Fitting a nanobody to an AsnC/Lrp ligand-binding domain

A tyrosine projects from a strand of the target, amid a largely hydrophobic site made of strands, loops and both ends of the chain. The target is a bacterial protein containing the ligand-binding domain of an AsnC/Lrp transcription regulator, and the binder is a 116-residue nanobody.

Target sequence: MPLNAYVLIHVSGPQTMSALRKIQKFKGVMSAHVVVGPYDVIAFVEGDNHKEIGDLVFTKIRRVQGVTATTTCFAMEV

Starting nanobody: QVQLQESGGGLVQPGGSLRLSCAASGDISSIFPMGWYRQSPGKQRELVATIIPGIGPFHVYSVKGRFTISRENAKNAWYLQMNSLKPEDTGVYYCHAASSKSRQSWGQGTQVTVSS

Backbone model:
Amino acid sequence: MPLNAYVLIHVSGPQTMSALRKIQKFKGVMSAHVVVGPYDVIAFVEGDNHKEIGDLVFTKIRRVQGVTATTTCFAMEV
Amino acid sequence: QVQLQESGGGLVQPGGSLRLSCAASGDISSIFPMGWYRQSPGKQRELVATIIPGIGPFHVYSVKGRFTISRENAKNAWYLQMNSLKPEDTGVYYCHAASSKSRQSWGQGTQVTVSS
């Protein structure tokens, strides 16, 4: 079963648009947008399991030049 | 399976306001996150606003200061208050929800038309 998450991303100001364009192209990134708020970019991601999403975040998104921090928000069961 | 139903769209003059509502039913125990998207003719569906419980609402820059997303937990509903509407806001507005156990859920859409 696929998992979905939002990844909340801080990007250094001058690099926001170049980072956005790279993030939008990764496999597993369903969409990404520049937003107003405490973060600069929000990516909506999908993976087959937590490891796949973790790999996307740690080996791809975080390695984009200008990305300074990320926070991954999974849906919660209640 | 979560089912979503939008309401509140319509025809409005530039500068006017509308309040969109999204009601969720079915298996709503795991909804997270939730938001609004819109689609203009000939364009791809785009994010307008989303709310992540415990963190806060997020809006795209094009609606900054004009639109506000909110959630009413007791009714399993969320809303998009749209003020100072412009012709470029015209489109079909969809509510959206996702969870870790299920695929994305989309409503059928509600038309918003801003014209003089």

Every structure and binding outcome here comes from computation, not experiment. Numbering runs sequentially along each chain and follows no antibody scheme. Target residues are labelled as such, and all others belong to the nanobody. Each round modifies the best design so far, called the template, and is judged against it.

1. Phe32→Val in CDR1 is predicted to trail the template in binding. Phe32 rests against target Cys73, Phe74 and Ala75, where a strand gives way to the C-terminal loop. The variant cannot be placed reliably on the target, so it is only an inference that valine is too short to cover this patch.

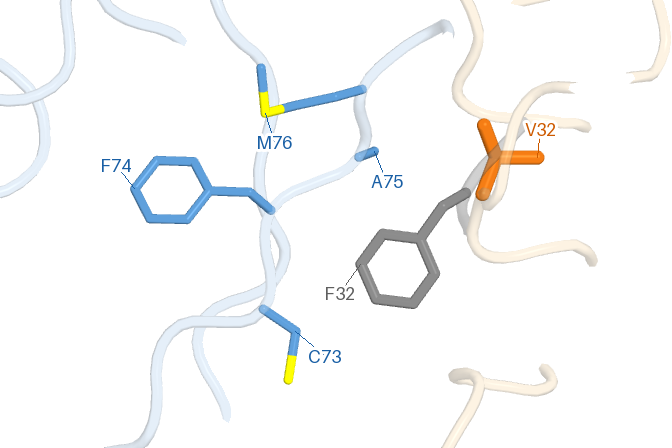
Phe32→Val beside target Cys73, Phe74, Ala75 and Met76, with the old side chain gray, the new one orange and target residues blue. Dashes in these pictures mark polar contacts in a single prediction; only those that persist from model to model count as bonds in the text.

2. The His59→Trp variant, in CDR2, may well bind less tightly than the template, by prediction. His59 makes a main-chain hydrogen bond with target Val36. A bulky indole might disturb that close approach, but no dependable model of the complex emerges to confirm it.

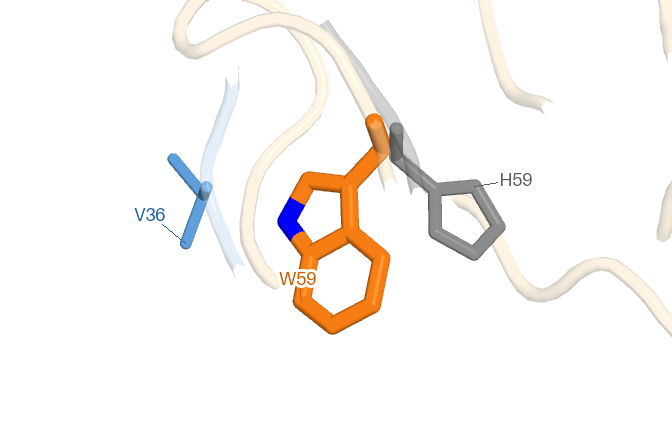
His59→Trp beside target Val36.

3. For Arg103→Lys in CDR3, the computed result is parity with the template. Arginine only grazes target Asn4, and lysine finds no lasting partner, so little seems at stake. Phe32 also loses contact with target Phe74, at no evident cost.

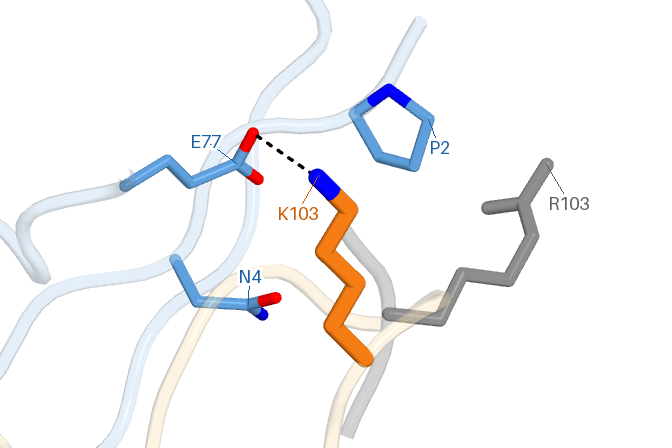
Arg103→Lys with target Pro2, Asn4 and Glu77.

4. After Phe32→Tyr in CDR1 and Pro53→Lys in CDR2, the modelled interface is plausibly far more stable, and both enter the template. Position 32 trades its packing on target Cys73, Phe74 and Ala75 for a main-chain hydrogen bond with target Met76. Lys53 lies against that same methionine, whereas proline had no steady partner. Neighboring CDR1 residues gain contacts with target Ala75, Glu77 and Val78, while some CDR2 and CDR3 contacts lapse. A better hold on the target's tail may explain the gain, but neither replacement can be credited alone.

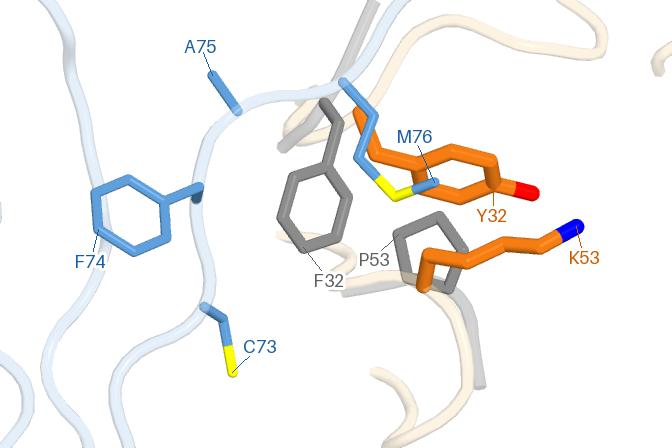
Phe32→Tyr and Pro53→Lys with target Cys73, Phe74, Ala75 and Met76.

5. Ser30→Glu and Ile31→Leu in CDR1 are evaluated together, and the predicted effect on binding is unfavorable. Ser30 packs against target Val78, whereas glutamate merely brushes the tail, and position 31 shifts from target Glu77 to Val78. Tyr32 and Ser100 gain tail contacts, but Lys53 leaves target Met76 and Ser99 loses its hydrogen bond to target Glu77. Repulsion between the glutamates may contribute.

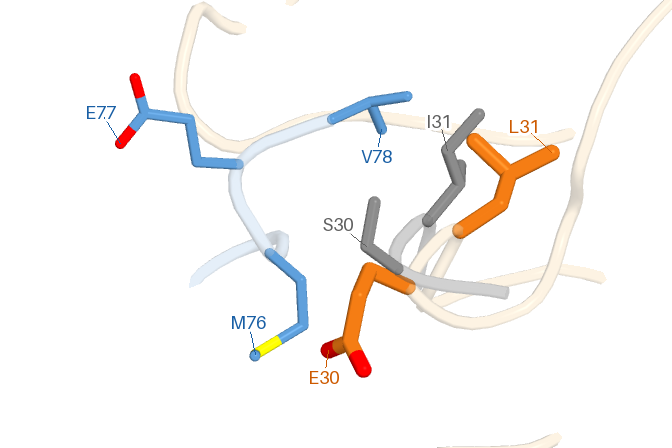
Ser30→Glu and Ile31→Leu with target Met76, Glu77 and Val78.

6. Predicted binding by the Ala98→Leu variant, in CDR3, surpasses that of the template, and leucine is kept. Alanine reaches only target Phe44, while leucine also meets target Asn4 and Ala75. The larger hydrophobic side chain probably fills space left empty by the methyl group. Elsewhere, Tyr32 settles against target Met76 and Ile52 regains target Leu8, although other CDR1 contacts with the tail are lost.

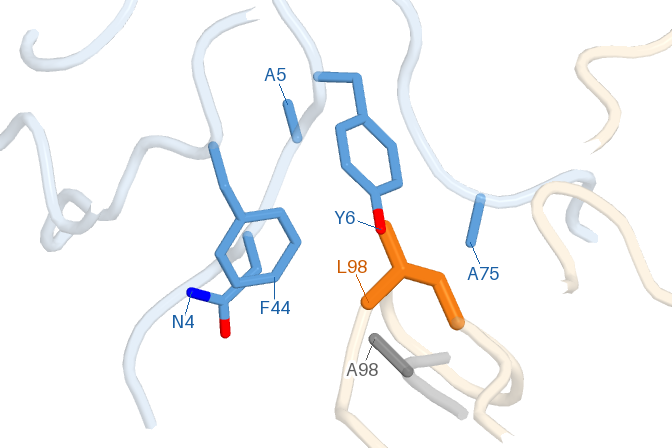
Ala98→Leu among target Asn4, Tyr6, Phe44 and Ala75.

7. Taken alone, Tyr32→Asn is expected to bind far less tightly than the template. Both the main-chain hydrogen bond and the packing with target Met76 disappear, leaving asparagine in faint contact with target Ala75. Leu98 loses that alanine as well. Asparagine has the same backbone atoms as tyrosine, which suggests that the side chain helps position them for bonding.

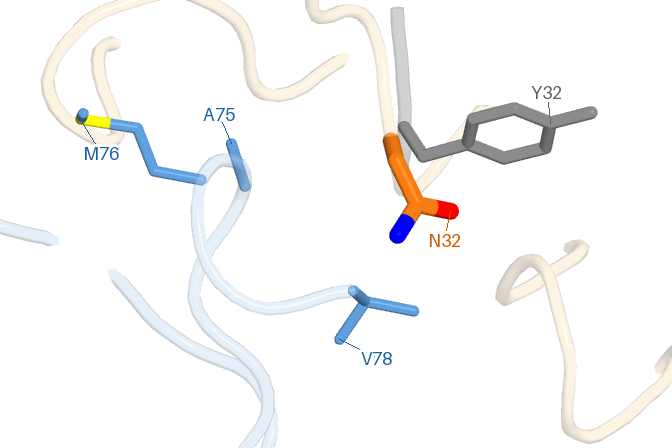
Tyr32→Asn with target Ala75, Met76 and Val78.

8. For Tyr32→Arg, the computed result is a loss of binding relative to the template. Arginine packs against target Ala75 and Met76, but its main-chain bond moves to the alanine, and framework Tyr61 loses its main-chain bond with target Val34. A long side chain may partly stand in for the ring, which would explain a milder loss than with asparagine.

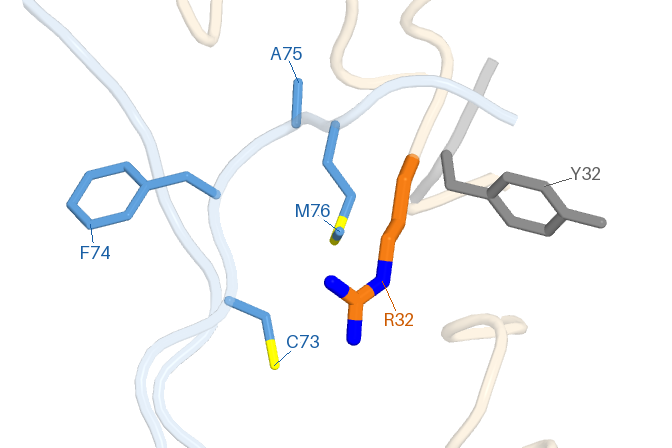
Tyr32→Arg with target Cys73, Phe74, Ala75 and Met76.

9. After Ser102→Gly in CDR3, the modelled interface is plausibly far less stable. In this template, serine touches target Leu3 and hydrogen-bonds to the backbone of target Asn4 and Ala75, bridging the two ends of the chain. Glycine only skims target Leu3 and Asn4. Loss of the hydroxyl and added loop flexibility may both contribute.

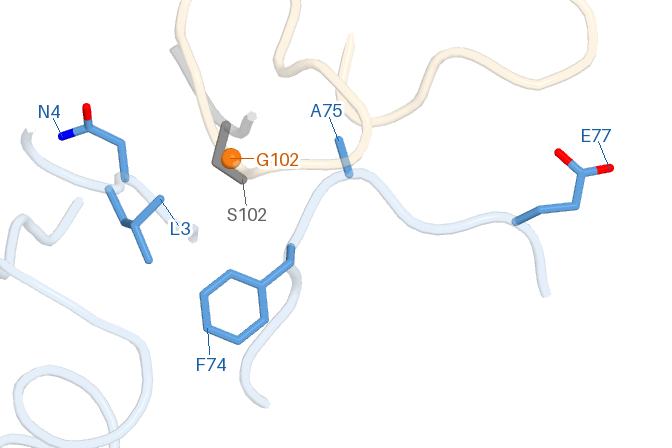
Ser102→Gly with target Leu3, Asn4, Phe74, Ala75 and Glu77.

10. Ser100→His in CDR3 is evaluated for binding, and the prediction is neutral. Serine has no persistent contact, and histidine scarcely reaches target Glu77. The position appears peripheral, and the template keeps serine.

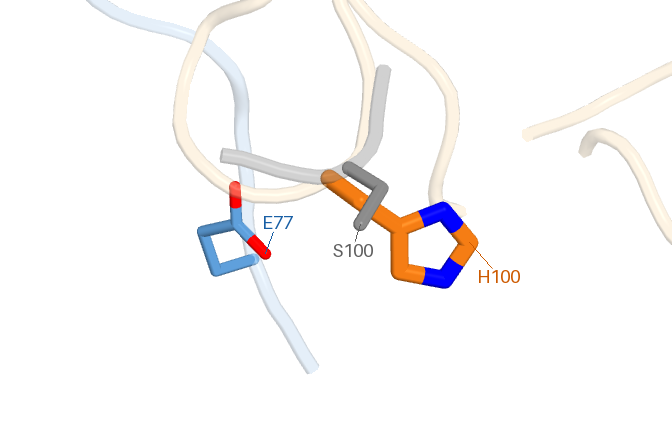
Ser100→His beside target Glu77.

11. With Phe58→Tyr in CDR2 and Leu98→Ile in CDR3, predicted binding trails that of the template by a wide margin. Position 58 keeps target Val35, Pro38 and Tyr39 but exchanges target Leu8 for Ile42. Position 98 exchanges target Ala75 for Tyr6, and Tyr32 loses both its bond and its packing with target Met76. Release of the tail is a plausible cause, though the effects of the added hydroxyl and the altered branching cannot be separated.

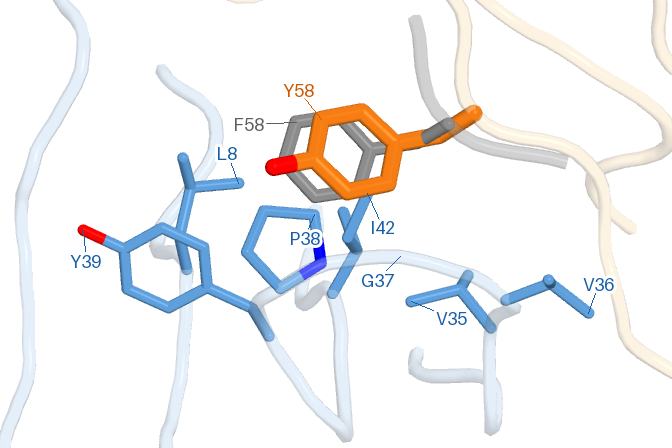
Phe58→Tyr among target Leu8, Val35, Pro38, Tyr39 and Ile42.

12. Taken alone, Phe58→Ile may well bind more tightly than the template, according to the prediction, and it is carried forward. Isoleucine keeps target Leu8 and Val35 while giving up target Pro38 and Tyr39. Framework Leu47 now meets target Ile42, and Leu98 meets target Tyr6. A compact aliphatic group may let the nanobody seat better against the strands, even though it touches less of the target itself.

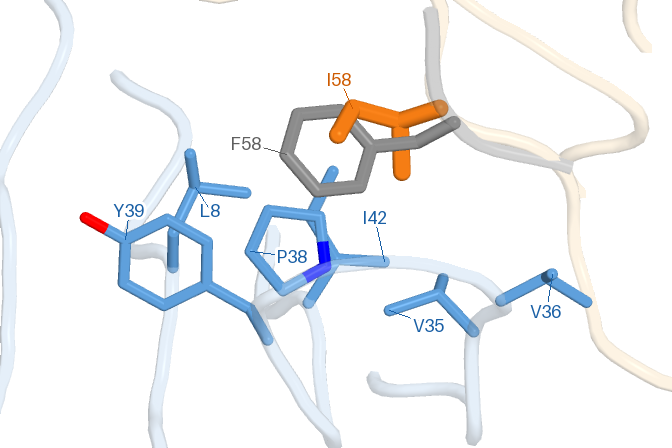
Phe58→Ile among target Leu8, Val35, Pro38, Tyr39 and Ile42.

13. For Ile55→Pro in CDR2, computed binding is on a par with the template, which stays unchanged. Both residues lean on target Leu8, so a modest nonpolar surface seems sufficient here.

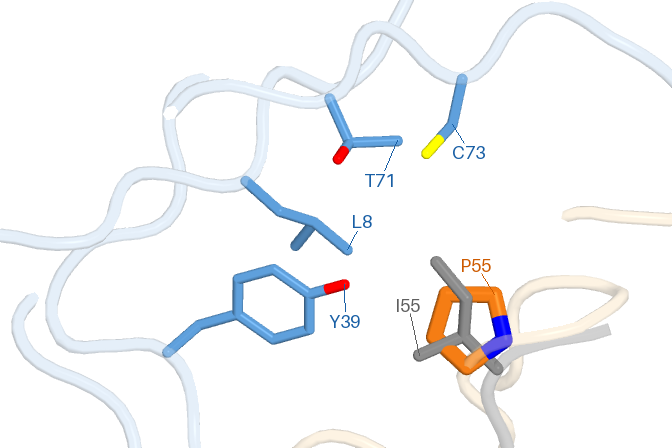
Ile55→Pro with target Leu8, Tyr39, Thr71 and Cys73.

14. After Ile58→Val, the modelled interface is plausibly as stable as before. The shorter valine loses target Leu8 but retains target Val35, suggesting that compact hydrophobic character matters more than reach. Isoleucine stays in the template.

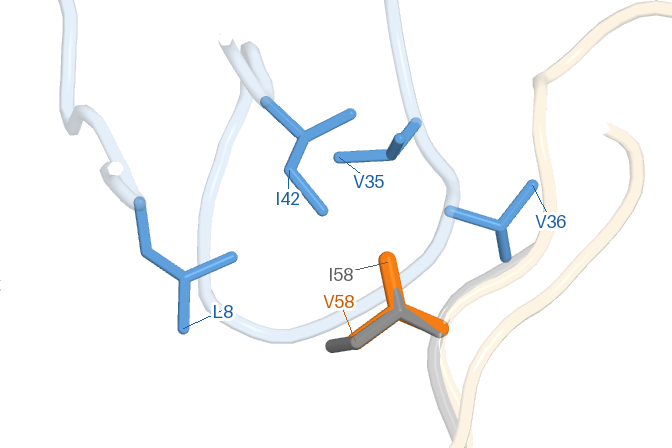
Ile58→Val with target Leu8, Val35, Val36 and Ile42.

15. For Ser102→Tyr, the predicted effect on binding is neutral, and serine remains. In the present template, serine makes only glancing contact with target Pro2, Leu3 and Ala75, and tyrosine holds no contact consistently. The contrast with round 9 may arise because serine's hydrogen bonds are already gone, or because tyrosine does not loosen the loop as glycine can.

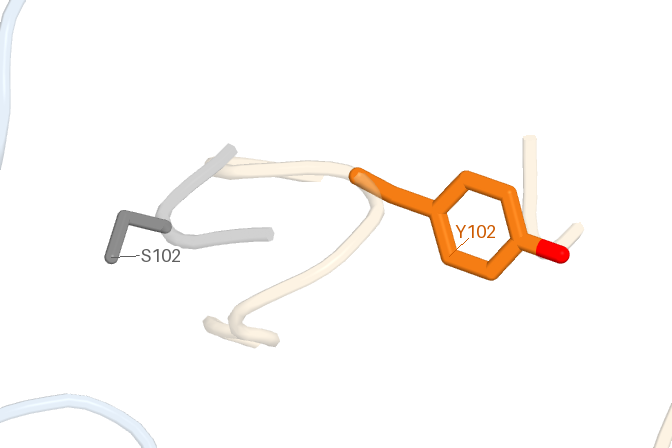
Ser102→Tyr, with the old binder laid onto the new pose and no target residue near enough to draw.

16. With Ser30→Ile and Pro33→Ile in CDR1, predicted binding falls behind that of the template. Position 30 lets go of target Val78, while Ile33 keeps target Tyr6 and adds target Ala75. Tyr32 loses its bond to target Met76, and Leu98 parts from target Tyr6 and Phe44. Proline's rigidity may help shape CDR1, but either replacement could be responsible.

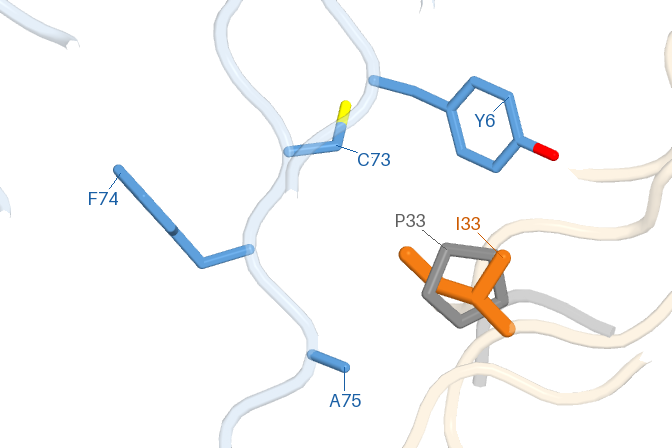
Pro33→Ile with target Tyr6, Cys73, Phe74 and Ala75.

17. Taken alone, Arg103→Ser is expected to bind about as tightly as the template, and it is not adopted. Arginine's contact with target Met1 disappears, while Ser102 gains one with target Asn4. As with lysine earlier, this side chain seems to matter little.

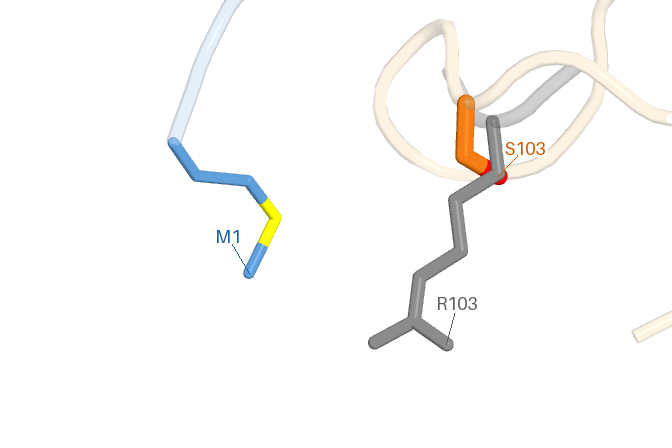
Arg103→Ser beside target Met1.

The best design is the template from round 12, carrying Phe32→Tyr, Pro53→Lys, Phe58→Ile and Ala98→Leu. It is predicted to bind far better than the starting nanobody, and its interface is modelled with confidence.

Final nanobody: QVQLQESGGGLVQPGGSLRLSCAASGDISSIYPMGWYRQSPGKQRELVATIIKGIGPIHVYSVKGRFTISRENAKNAWYLQMNSLKPEDTGVYYCHALSSKSRQSWGQGTQVTVSS

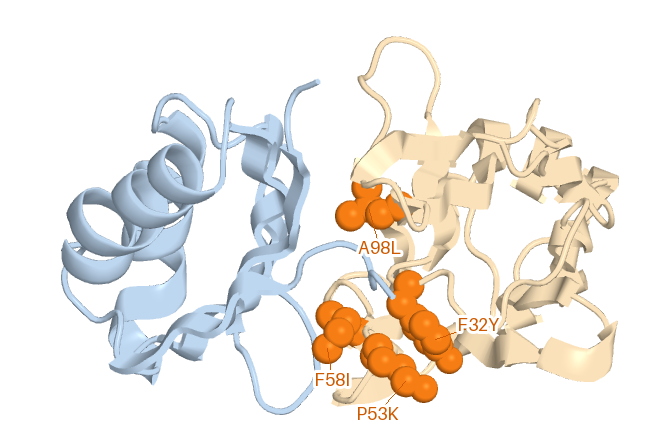
The final complex, with the target pale blue, the nanobody pale orange and side chains that differ from the start as orange spheres.

The predictions favor a binder that holds the target's C-terminal tail while covering its hydrophobic strands. At the tail, they favor Tyr32 together with Lys53, both against target Met76, with position 32 supplying a main-chain hydrogen bond. Over the strands, they favor leucine at 98 against target Tyr6 and Phe44, and a compact aliphatic residue, isoleucine or valine, at 58 beside target Val35. Supporting hydrogen bonds join Tyr37 to target Tyr6, and the backbones of His59 and Tyr61 to target Val36 and Val34.

Positions 55, 100 and 103 tolerate the replacements tried. The predictions argue against small residues or arginine at 32, tryptophan at 59 and glycine at 102. They also disfavor Glu30 with Leu31, Ile30 with Ile33, and Tyr58 with Ile98, each judged only as a pair.